Mutating a nanobody against the protein component of ribonuclease P

The starting design was a nanobody (VHH) modelled against the ribonuclease P protein component from Bacillota.

Target sequence: MLYTQPLNHNRDFCRMYSRGKSLAHPLLVTYVMKNKLGYNRLGITASKKIGNAVKRNRARRIIRQAYFQTEKQLGCGYDIVLVARGRTVLAKSTDLLPVFLSHAKKLGFLAQNITI

Starting nanobody: QWQLVESGGGLVQAGGSLRLSCTASGFTIPPIRIGWYRQTAGNEREWVAFIRDDGIINYADSVEGRFTISRDNAKNTVYLQMNSLKPEDTAVYYCAALFLNRRTGRNTPYWGQGTPVTVSS

Residues are numbered sequentially along each chain, not by an antibody scheme, and those not marked as the target's belong to the nanobody. All structures and effects on binding came from computer predictions, and none was measured.

The nanobody sat mostly against loops. Its framework residues Y37, E46, W47, F50 and D61 met the target stretch from K34 to G38. In CDR1 and CDR2, I32, R52 and D53 gathered around target Y3, while R33 and N58 lay against target C76. CDR3 hydrogen-bonded to target Q5 through G105 and N107. Each step was compared with the incumbent, meaning the best design up to that point.

1. R33V replaced a CDR1 arginine that hydrogen-bonded to the backbone of target G38 and rested on target C76. The result was a large predicted loss, so the starting design stayed. The variant could not be placed reliably on the target, leaving no contacts to interpret. A short, beta-branched side chain may have been unable to fill this space.

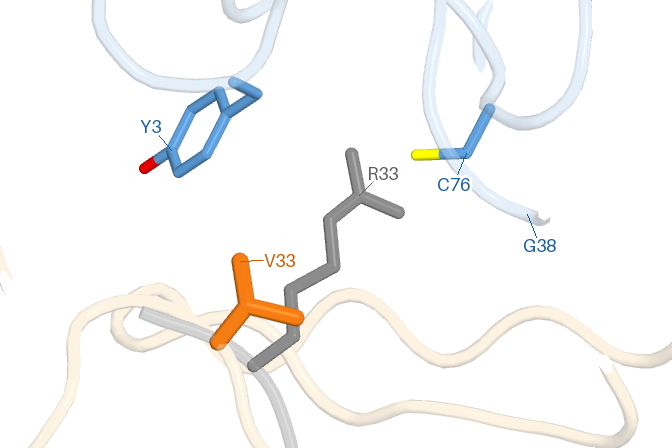
R33V near target Y3, G38 and C76, with the old side chain in gray, the new one in orange and target residues in blue. These views use one predicted model apiece and draw its polar contacts as dashes; the discussion ignores those that don't recur across predictions.

2. I57L changed a CDR2 residue that had no consistent contact with the target. Predicted affinity increased, and this became the incumbent. The leucine only grazed target T115, which hardly explains the gain. Moving the side chain's branch point may have helped CDR2 settle.

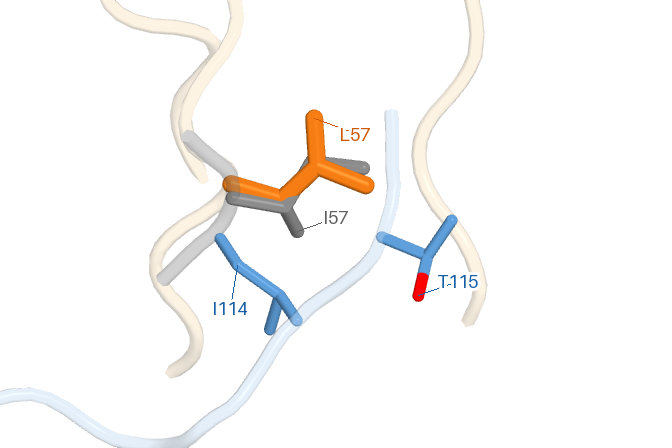
I57L with target I114 and T115.

3. Y59F removed the hydroxyl from another CDR2 residue lacking a stable target contact. This variant was expected to be a weaker binder and was dropped. F59 made no lasting contact either, but W47 lost its packing against target K36 and L37, so the hydroxyl may have supported the neighbouring framework surface.

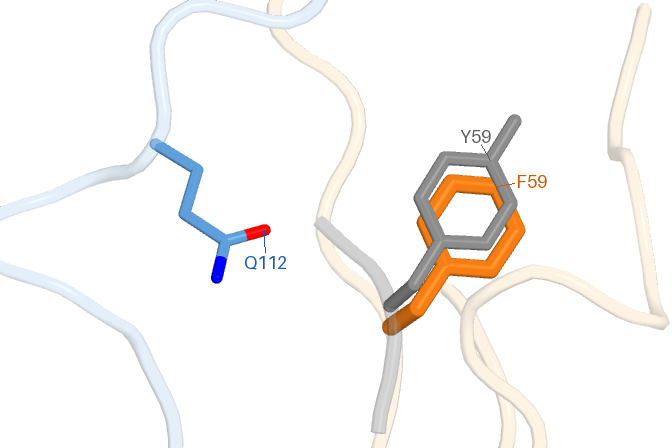
Y59F shown with target Q112.

4. R33M exchanged the arginine, which in the incumbent leaned on target C76, for methionine. It gave a predicted gain and was kept. M33 packed against target Y3 and Y39. Nearby, R52 gained a hydrogen bond to the backbone of target L74 and contact with target C76, and N58 reached target G75, although W47 lost its packing with target K36. Methionine probably suited the two aromatic rings because it is nonpolar and flexible, with reach that valine lacks.

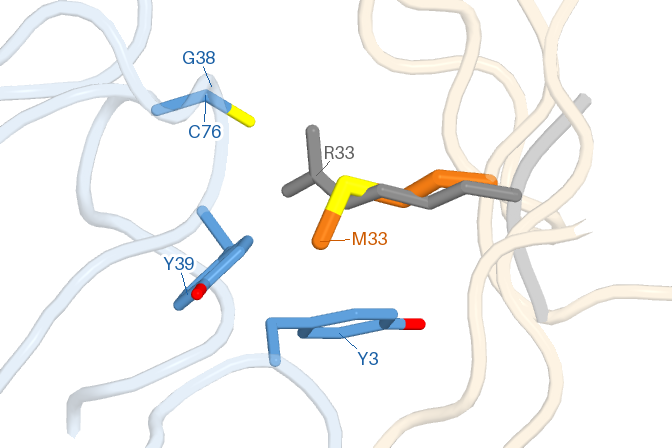
R33M among target Y3, G38, Y39 and C76.

5. G55Q added a side chain to a CDR2 glycine that just brushed target T115. Predicted affinity was about the same, and the incumbent stood. The glutamine made only glancing contact with target I114 and T115, apparently too little to matter.

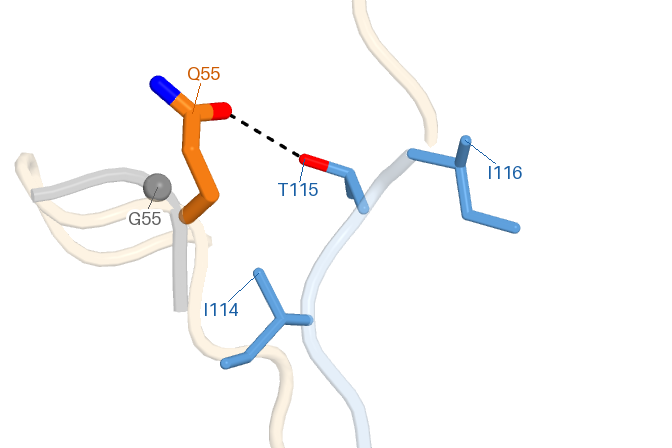
G55Q beside target I114, T115 and I116.

6. N58F replaced a CDR2 asparagine that lay against target G75 and C76 and hydrogen-bonded to the latter's backbone. The variant was expected to be a stronger binder and took over as incumbent. F58 covered the same two residues without the hydrogen bond. R52 gave up its contacts with target L74 and C76, and D61 its packing on target K34. A broad ring lying over a glycine-containing loop may have buried enough surface to outweigh those losses.

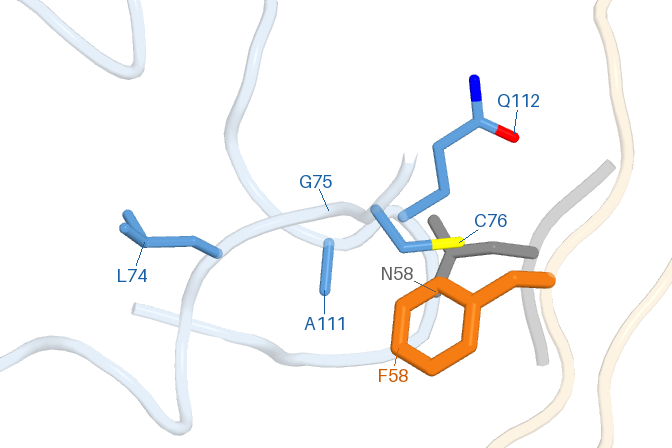
N58F with target L74, G75, C76, A111 and Q112.

7. D53Y/N107I altered CDR2 and CDR3 together. D53 had packed against and hydrogen-bonded to target Y3, while N107 had rested on target Q5 and bonded to it through its own backbone. Predicted affinity increased, and both mutations were carried forward. Y53 only skimmed target Y3, whereas I107 kept the backbone bond and packed against target Y3, T4, Q5 and Y39. M33 picked up contact with target Y39 in this comparison, and G105 lost its bond to target Q5. The wider packing at 107 is a plausible cause, but neither mutation was tested alone.

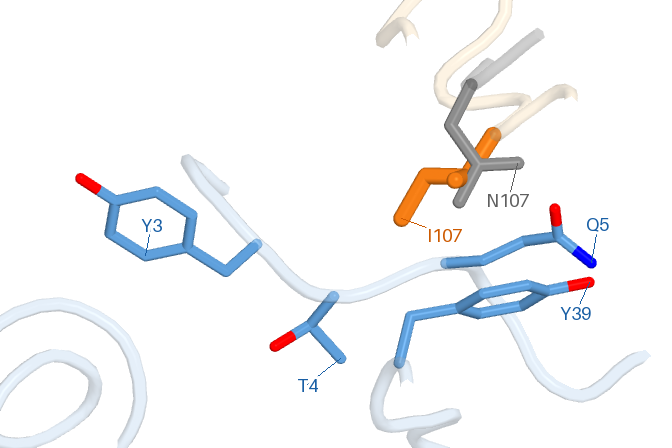
N107I among target Y3, T4, Q5 and Y39.

8. I56Y put an aromatic ring in place of a CDR2 isoleucine that sat against target I114. There was no clear predicted gain or loss, so I56 stayed. The tyrosine had only a faint contact with target T115, suggesting that the original packing contributed little.

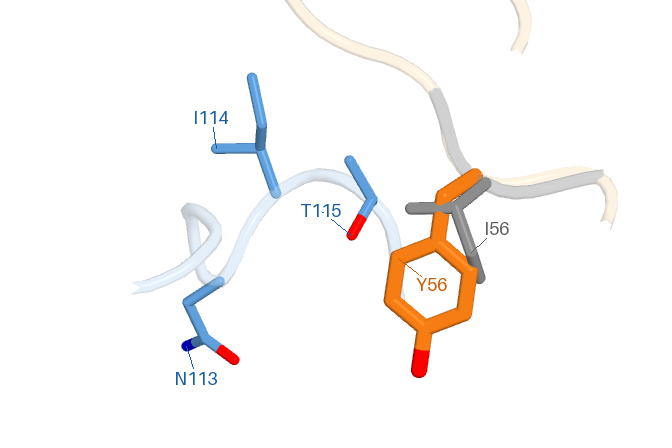
I56Y alongside target N113, I114 and T115.

9. I107L swapped in an isomer of the residue that contacted target Y3, T4, Q5 and Y39. Predicted affinity decreased, and isoleucine was retained. Leucine kept the backbone hydrogen bond but no longer touched target T4. M33 also lost target Y39, although G105 regained its bond to target Q5. Since the isomers are similarly hydrophobic, shape probably made the difference, with beta branching fitting better along the target strand.

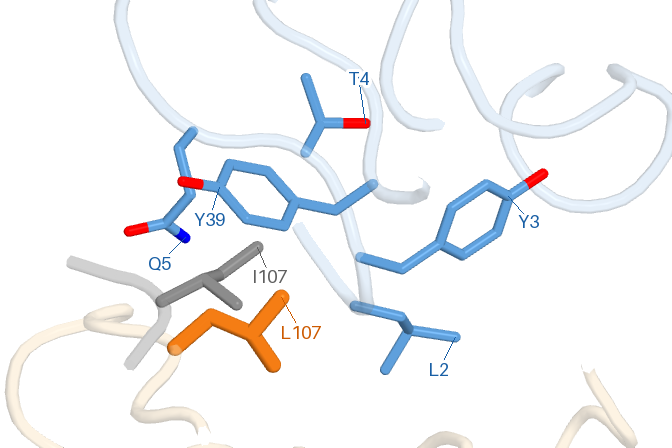
I107L with target L2, Y3, T4, Q5 and Y39.

10. M33F/D54W introduced two aromatics. M33 had packed against target Y39, and D54 had lightly touched target Y3, K72 and I116. The pair brought a predicted loss and was discarded. F33 contacted target Y3 and C76 instead of Y39, while W54 found no consistent partner. A rigid ring may have fitted position 33 less well, though the tryptophan could equally have been responsible.

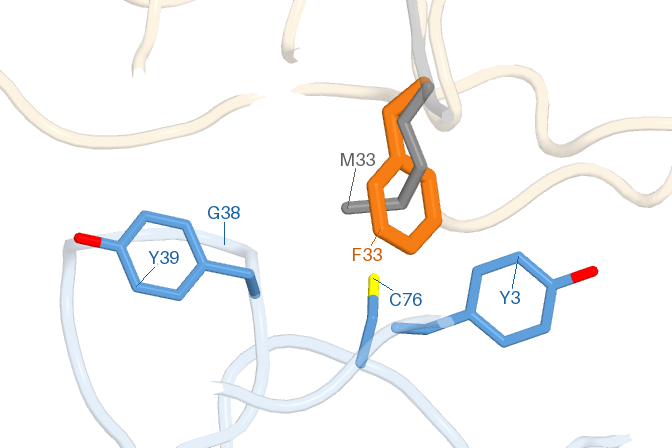
M33F near target Y3, G38, Y39 and C76.

11. I56N/R106S placed small polar residues where I56 had rested on target I114 and R106 had grazed target Q5. Predicted affinity held roughly level, leaving the incumbent in place. N56 had no stable contact, S106 still brushed target Q5, and M33 shifted from target Y39 to target C76. Neither of the replaced side chains appeared essential.

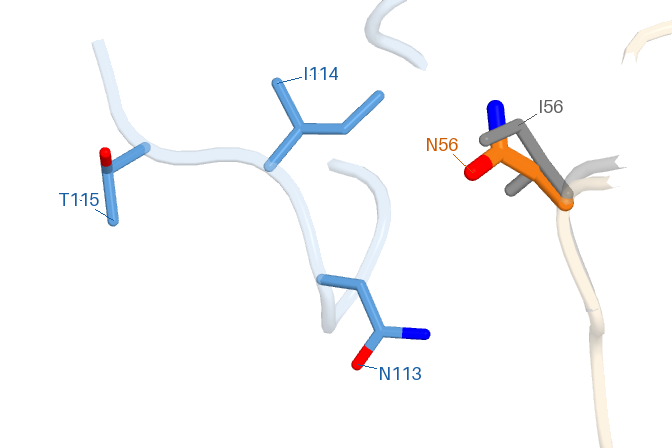
I56N beside target N113, I114 and T115.

12. I32Y/G55I enlarged both I32, which packed against target Y3, and G55, which scarcely reached target T115. This variant was expected to be a far weaker binder and was set aside. No dependable arrangement of the complex emerged, so contacts cannot explain the result. Glutamine had been tolerated at 55, which hints at crowding by Y32, but a beta-branched isoleucine replacing glycine could also have strained CDR2.

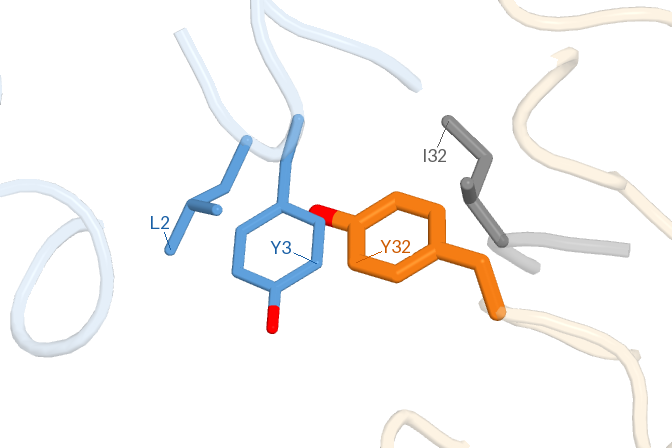
I32Y with target L2 and Y3.

13. R106Y changed the CDR3 arginine that made only marginal contact with target Q5. The variant was expected to bind about as well as the incumbent and was not adopted. Y106 packed against target Q5 and hydrogen-bonded to target N8. These polar partners may have been just as well satisfied by water.

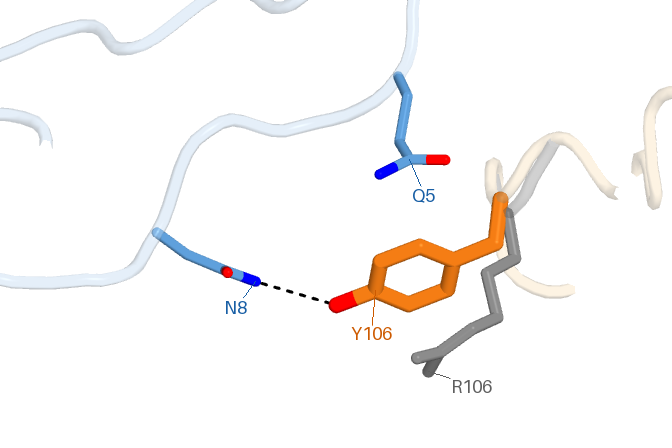
R106Y next to target Q5 and N8.

14. I56V trimmed one carbon from the side chain touching target I114. Predicted affinity was essentially unchanged, and the incumbent remained. Valine made no persistent target contact, again suggesting that packing here was dispensable.

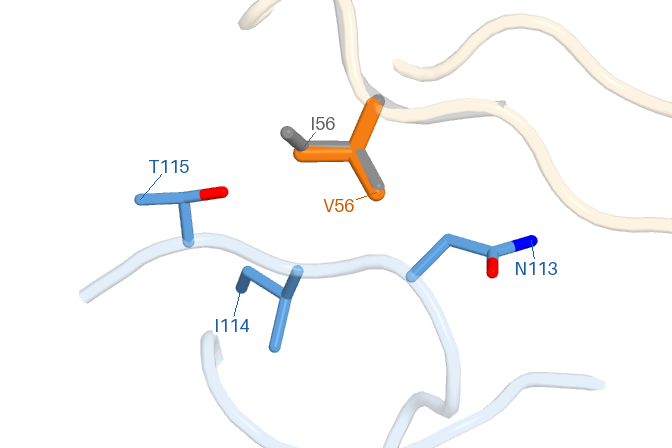
I56V near target N113, I114 and T115.

15. I107H put a polar ring where isoleucine lay across target Y3, T4, Q5 and Y39. A predicted loss followed, so I107 stayed. Histidine hydrogen-bonded to the backbone of target L2, contacted target Y3, T4 and Y39, and kept the backbone bond to target Q5 without packing against it. The added bond apparently did not make up for isoleucine's nonpolar fit.

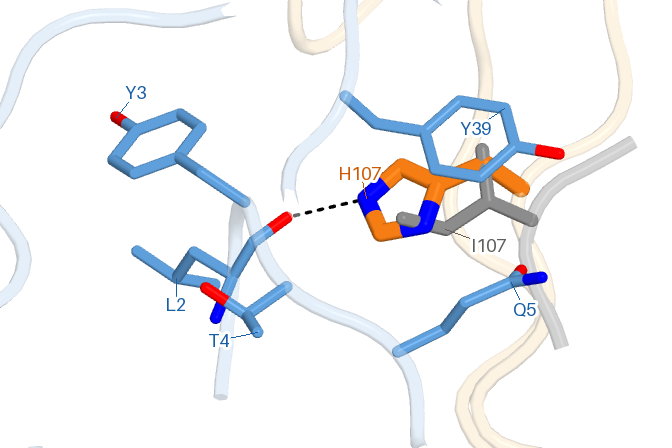
I107H among target L2, Y3, T4, Q5 and Y39.

16. M33L/Y53I replaced the methionine resting on target Y39 and the tyrosine skimming target Y3. Predicted affinity hardly moved, and neither mutation was kept. L33 packed against target C76, and I53 against target Y3. Both positions may accept these aliphatic side chains, although opposing effects could have cancelled.

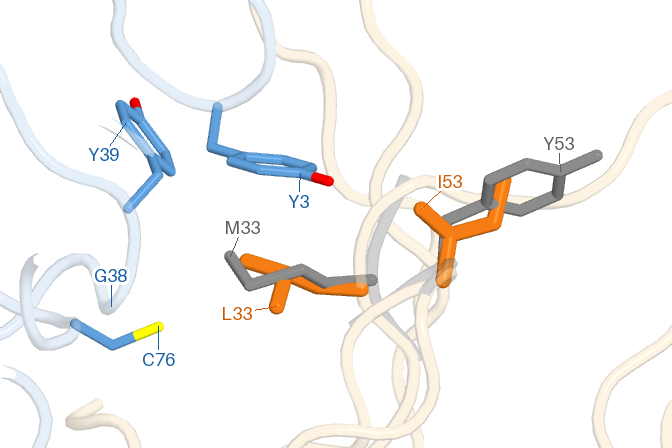
M33L/Y53I with target Y3, G38, Y39 and C76.

The best design overall was the incumbent from step 7, carrying R33M/D53Y/I57L/N58F/N107I. It was expected to be a far stronger binder than the start, and its interface was modelled with confidence.

Final nanobody: QWQLVESGGGLVQAGGSLRLSCTASGFTIPPIMIGWYRQTAGNEREWVAFIRYDGILFYADSVEGRFTISRDNAKNTVYLQMNSLKPEDTAVYYCAALFLNRRTGRITPYWGQGTPVTVSS

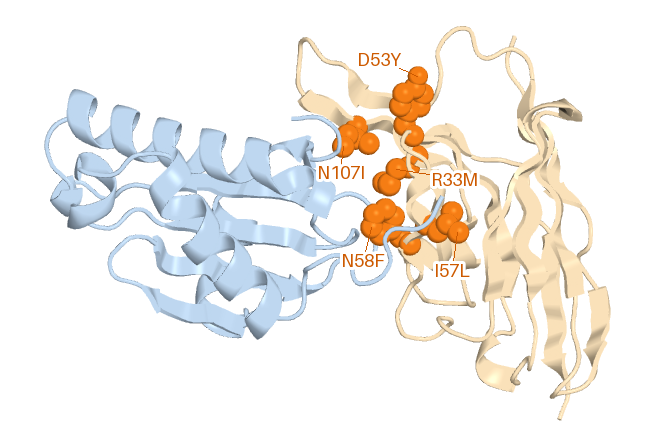
The whole final complex, with the target in pale blue, the nanobody in pale orange and side chains that differ from the start as orange spheres.

For this target, the predictions favored well-shaped nonpolar side chains on two patches. Around target Y3 and Y39, they preferred flexible methionine at 33 and isoleucine at 107, whose backbone also bonded to target Q5, with I32, L98 and L100 packing close by. Over target G75 and C76, they preferred phenylalanine at 58, even at the cost of a hydrogen bond. Leucine at 57 and tyrosine at 59 were favored despite little direct contact.

The rest of the modelled interface was never varied. Framework residues Y37, W47 and F50 lay against the target loop from N35 to G38, E44 and D61 formed salt bridges with target K36 and K34 respectively, and R52 spanned target Y3 and K72. Positions 56 and 106 tolerated substitution but offered no predicted gain. The predictions argued against valine at 33, phenylalanine at 59, and leucine or histidine at 107, as well as the bulkier pairs M33F/D54W and I32Y/G55I.